Substitutions in a nanobody against UPF0102 protein C0617_16230

The target is the bacterial UPF0102 protein C0617_16230: MTEERLSLGRWGEEQASRFLRRKGMKILDRNMRTPVGEIDIVARLGKTLVFVEVKTRSSDAFGSPQEAVGPAKQRQILRTAQWYLGAGKGRGLQPRFDVVAVRPGQGGAASIEHIEDAFGA

The starting nanobody, numbered sequentially along its chain, is: QLQLVESGGGLVQAGGSMRLSCAASGFTGNYRMGWHRQAPGKQRELVAKINVDTTTYDDSVKGRFTISRDNTKNTVYLQMNSLKVEDTAVYYCAASIFNVYGYSTYWGQGTQVTVSS

All structures and effects here are computed rather than measured, with each design judged at its predicted interface.

What do the binder substitutions Y101->L and Y103->I do? In CDR3, Y101 grazes target Q82, while Y103 rests on target L78, F97, G120 and A121. Computed binding goes down, so the starting nanobody remains the working design. I103 trades target A121 for F119, and binder S96 also loses A121, suggesting that the larger ring fits the target's C-terminus better.

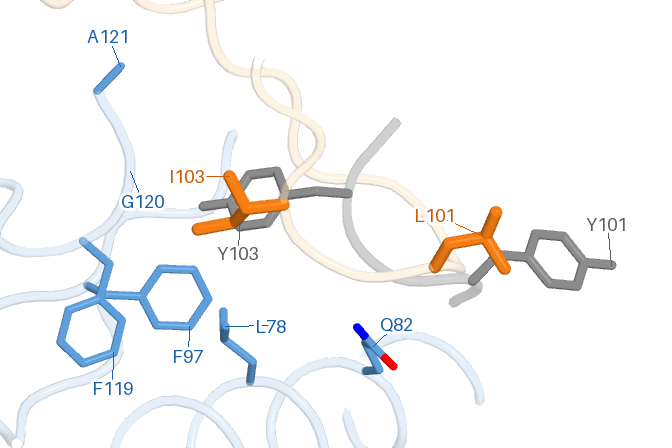
Y103->I and Y101->L near target L78, Q82, F97 and A121, with old side chains gray, new ones orange and target residues blue. Here and below, any dashes link polar atoms that lie close in one sampled model; the description keeps to bonds found in a majority of the models.

How does a mutant with D53->G and N99->T fare? In CDR2, D53 hydrogen-bonds to target T48 and forms a salt bridge with R96; in CDR3, N99 brushes target Q82 and L85. The pair is predicted to be strongly deleterious. No reliable complex emerges, perhaps because glycine removes the charge and loosens the loop.

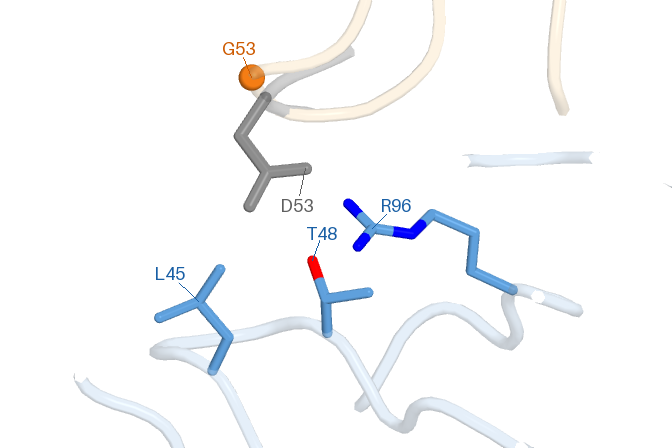
D53->G beside target L45, T48 and R96.

What about V52->N, F98->I and Y103->L? V52 contacts target Q94, Y103 lies against the target's C-terminus, and F98 fills a largely hydrophobic patch of target L78, A81, Q82, L85, P95 and F97. This mutant is far inferior by the score and cannot be placed with confidence. Losing both aromatic rings may leave that surface poorly covered.

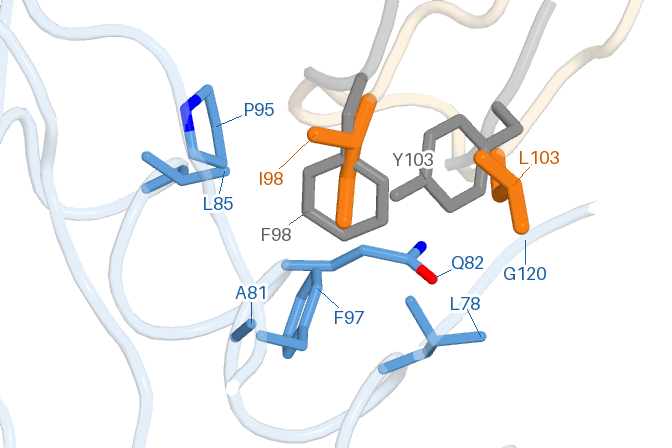
F98->I and Y103->L among target L78, L85, P95 and F97.

Do N51->L and V100->A matter? N51 hydrogen-bonds to target Q94, while V100 touches target L85 and bonds through its backbone to Q82. Computed binding goes up, and this mutant becomes the working design. L51 lies against target Q94 and R96, and A100 keeps valine's contacts. Leucine may suit the nonpolar stems of those side chains, though either substitution could be responsible.

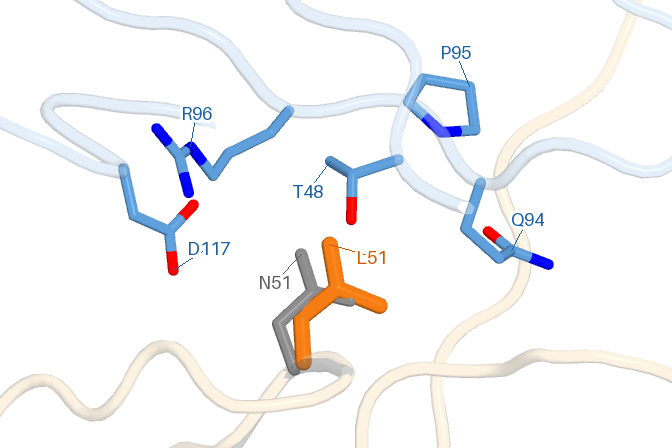
N51->L near target Q94, P95 and R96.

What happens with Y31->S and L51->Y? Y31, in CDR1, now only skims target Q94, and L51 touches target Q94 and R96. The pair is expected to hurt. S31 has no stable partner, while Y51 reaches target P95, R96 and D117, bonding to the P95 backbone. Its bulk may disturb its neighbours, since binder R32 loses a bond to target A121, although other bonds form.

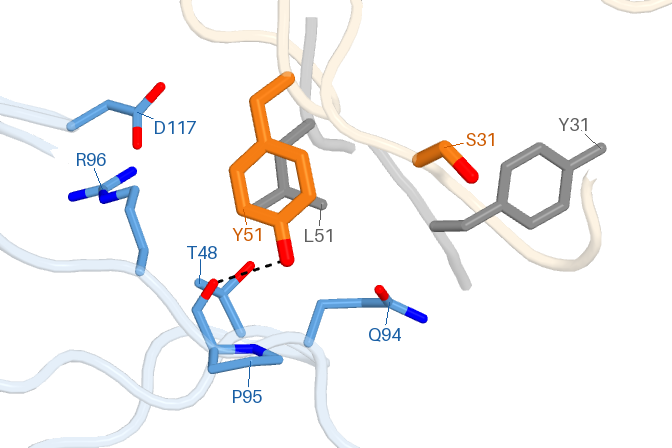
L51->Y and Y31->S near target Q94, P95, R96 and D117.

What if the reversal L51->N accompanies A100->P? L51 rests on target Q94 and R96, and A100 contacts target Q82 and L85. The result is predicted to be neutral, and the working design stays. N51 regains its bond to target Q94, while P100 keeps alanine's contacts and adds target G86. The bond to Q82 uses the binder's backbone, which may explain the tolerance.

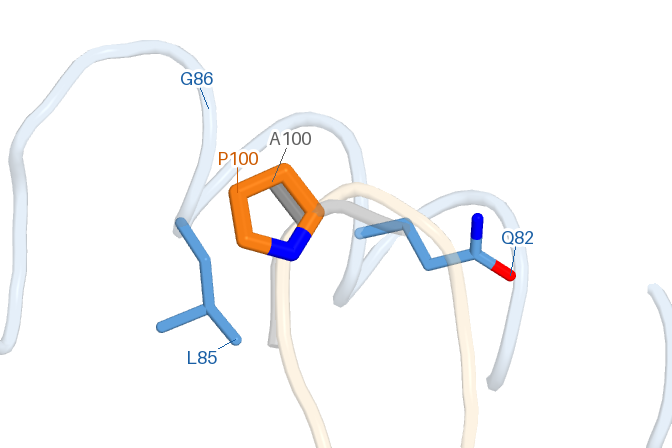
A100->P beside target Q82, L85 and G86.

How does L51->N do alongside V52->F? L51 meets target Q94 and R96, whereas V52 now hardly reaches target T48. Computed binding is about unchanged, and neither substitution is kept. N51 bonds to target T48, and F52 leans on target K47 and Q94. These gains may be offset as binder R32 loses its packing against target A121.

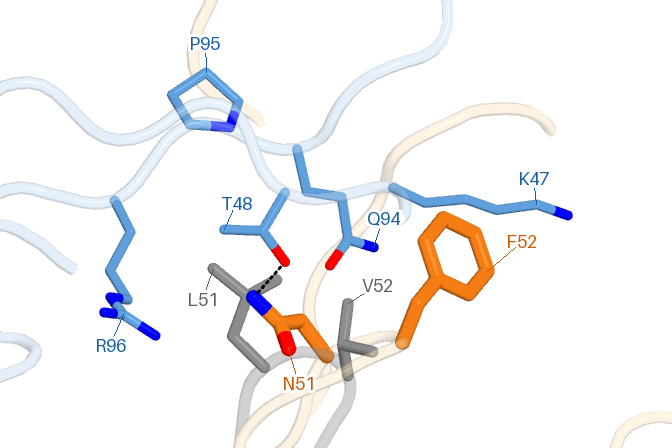
L51->N and V52->F near target K47, T48 and Q94.

What follows from R32->I and L51->F? R32 forms a salt bridge with target D117 and bonds to the A121 backbone, while L51 sits on target Q94 and R96. Computed binding falls sharply, with no dependable binding arrangement. Isoleucine cannot replace arginine's charge pairing, a plausible cause, though the new ring may also crowd the site.

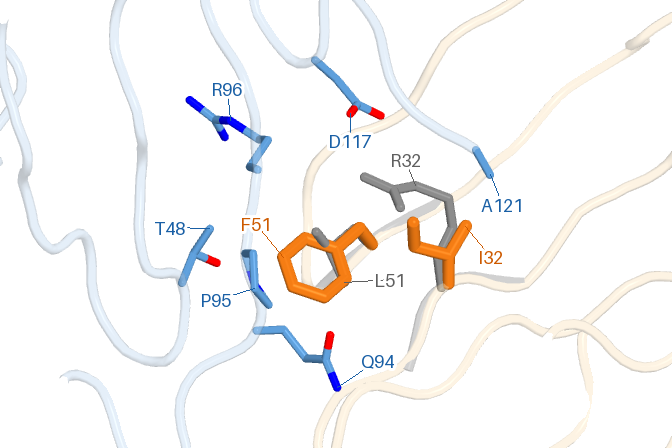
R32->I and L51->F laid onto the earlier design's pose, near target Q94, R96, D117 and A121.

What is the effect of L51->W with F98->N? L51 touches target Q94 and R96, and F98 occupies the patch around target L85 and F97. The pair is expected to hurt greatly, and the binder's placement becomes uncertain. Small, polar asparagine is probably a poor match for that patch, and tryptophan may add crowding.

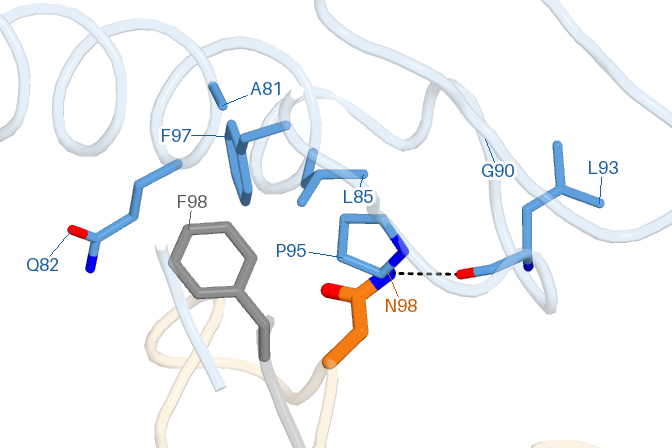
F98->N among target A81, L85, P95 and F97.

How about F98->W and A100->N? F98 sits in the same patch, with A100 nearby on target Q82 and L85. By the score, this mutant is far inferior. No convincing complex is predicted. Tryptophan may be too large for the space despite being aromatic, but its effect cannot be separated from asparagine's.

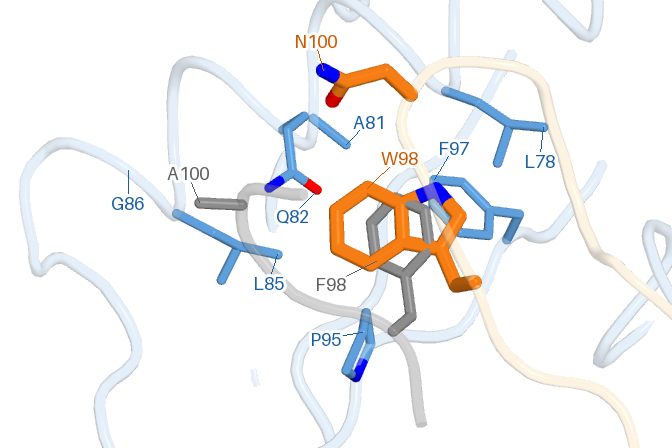
F98->W and A100->N near target Q82, L85, G86 and F97.

What do K49->S, Y101->Q and Y103->I change? K49 forms a salt bridge with target D117, Y101 grazes target Q82, and Y103 contacts target L78, G120 and A121. The combination is predicted to be strongly deleterious. S49 scarcely reaches D117, Q101 stays peripheral, and I103 keeps only A121. The lost salt bridge and reduced packing probably both contribute.

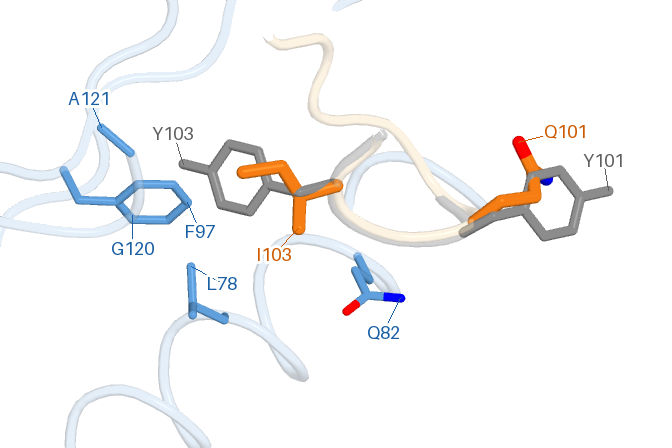
Y103->I and Y101->Q near target L78, Q82, G120 and A121.

Where do K49->N and T54->D lead? K49 pairs with target D117, and T54 hydrogen-bonds to target R96. Computed binding drops steeply, leaving no trustworthy model of the contacts. Removing a positive charge and adding a negative one probably suits the acidic target E116 and D117 poorly.

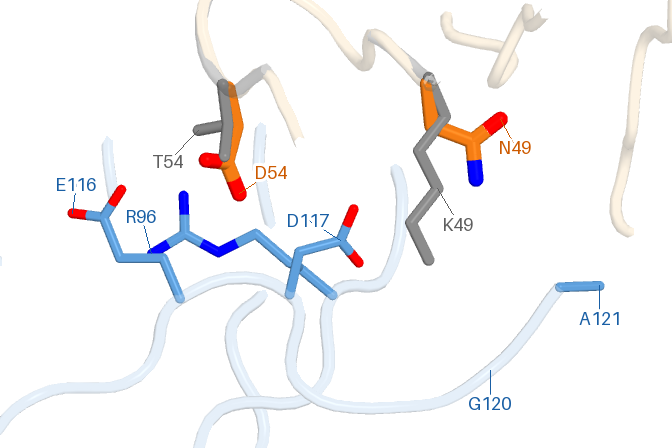
T54->D and K49->N laid onto the earlier design's pose, near target R96, E116 and D117.

What comes of L51->V and T56->K? L51 rests on target Q94 and R96, while T56 only brushes target E116 and D117. The pair is predicted to be beneficial, and both enter the working design. V51 keeps leucine's partners, and K56 bonds to the backbones of target E116 and D117. Lysine's reach and charge plausibly suit this acidic loop, although it is not tested alone.

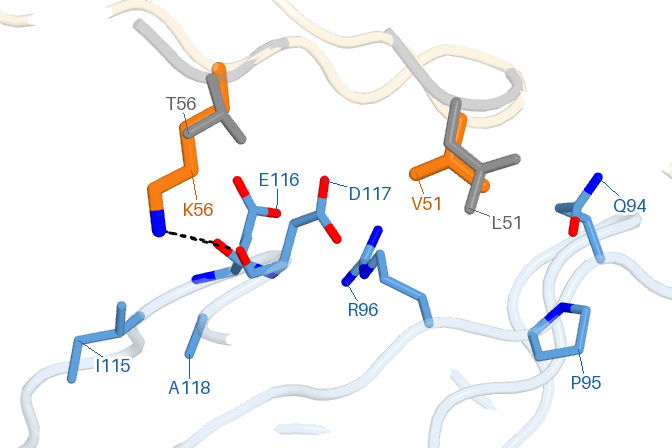
L51->V and T56->K near target Q94, R96, E116 and D117.

Do V52->N and T54->S make a difference? V52 now touches target K47, while T54 bonds to target R96 and packs against R96 and E116. This mutant is inferior by the score. N52 adds bonds to target T48 and the K47 backbone, but S54 retains only its hydrogen bond. Losing threonine's methyl group may outweigh the gains.

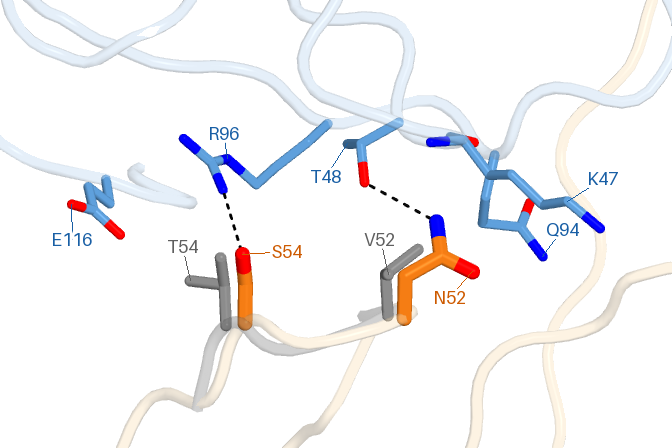
V52->N and T54->S near target K47, T48, R96 and E116.

What results from V51->N, K56->I and F98->L? V51 touches target Q94 and R96, K56 holds the target's acidic loop, and F98 fills its hydrophobic patch. Together they are expected to hurt severely, and the prediction finds no clear way to bind. Isoleucine cannot make lysine's side-chain bonds, and leucine may fill the patch less well than a flat ring.

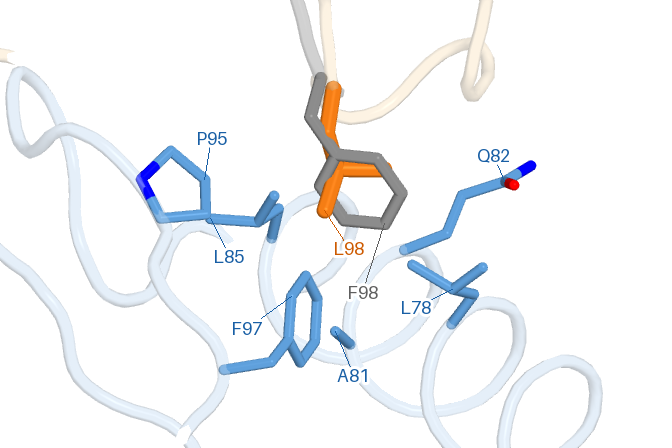
F98->L among target L78, A81, L85 and F97.

How do Y31->N and A100->R compare with the working design? The old residues bond through their backbones, Y31 to target Q94 and A100 to target Q82. The mutant is predicted to be neutral and is not kept. N31 only skims Q94, while R100 preserves the Q82 bond and adds target G86. Neither original side chain seems essential.

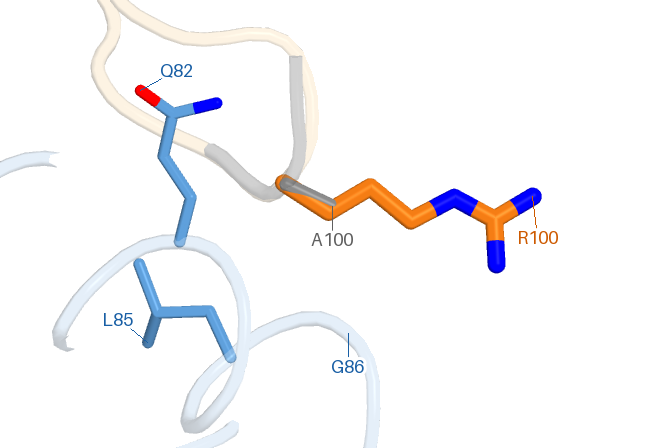
A100->R beside target Q82, L85 and G86.

What happens with V51->L, V52->N and N99->T? V51 lies on target Q94 and R96, V52 touches target K47, and N99 grazes target Q82 and L85. Computed binding goes up, and all three join the working design. L51 keeps Q94, T99 stays peripheral, and N52 bonds to target T48 and the K47 backbone. Binder N30 also gains a bond to that backbone. These polar contacts may pay off here because binder T54 is intact, but no substitution is isolated.

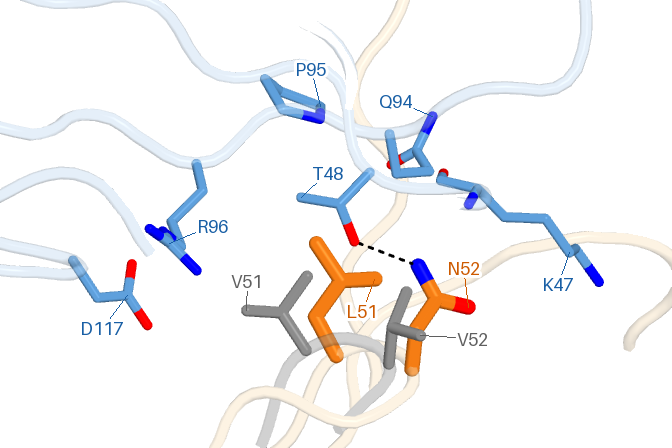
V51->L and V52->N near target K47, T48 and Q94.

What about N30->V with K49->F? N30 bonds to the backbones of target K47 and G92, while K49 pairs with target D117 and bonds to the G120 and A121 backbones. The mutant is predicted to be strongly deleterious, with no reliable placement. The likely reason is that neither nonpolar side chain can supply those bonds.

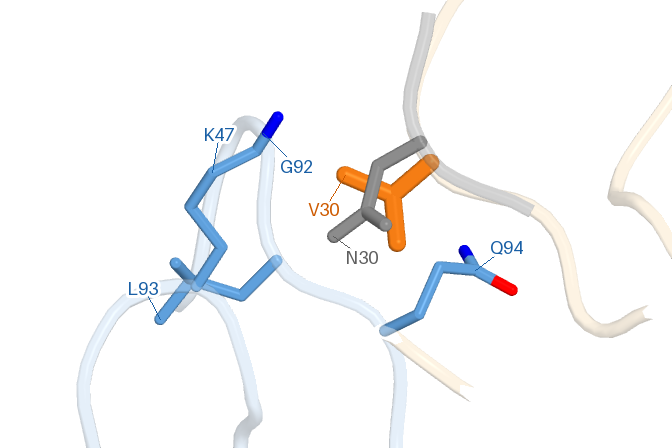
N30->V laid onto the earlier design's pose, near target K47, G92, L93 and Q94.

The best design overall carries N51->L, V52->N, T56->K, N99->T and V100->A. It is far superior to the start by the score, and its interface is predicted with confidence.

Its sequence is: QLQLVESGGGLVQAGGSMRLSCAASGFTGNYRMGWHRQAPGKQRELVAKILNDTTKYDDSVKGRFTISRDNTKNTVYLQMNSLKVEDTAVYYCAASIFTAYGYSTYWGQGTQVTVSS

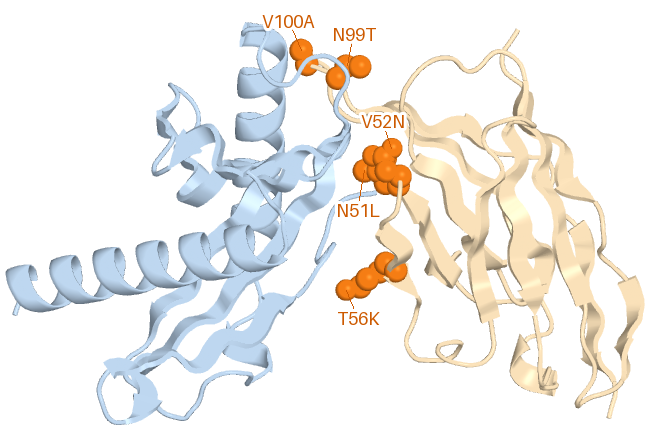
The final complex, with the target pale blue, the binder pale orange and side chains that differ from the start as orange spheres.

Against this target, the predictions favor aromatic packing supported by polar contacts. Binder F98 covers the hydrophobic patch around target L85, P95 and F97, and binder Y103 lies against the target's C-terminus. Positive side chains at binder positions 32, 49 and 56 surround target D117. Binder N30 and N52 supply hydrogen bonds around target K47, while binder T54 both bonds to and packs against target R96.

There is more freedom at binder position 51, where leucine, valine and asparagine all appear in well-scoring designs, and at position 100, which bonds through its backbone. The predictions argue against replacing binder F98, Y103 or T54, removing the positive charges, or putting an aromatic ring at position 51, and they suggest caution with D53->G and N30->V. Because every mutant combines substitutions, each of these preferences remains an inference.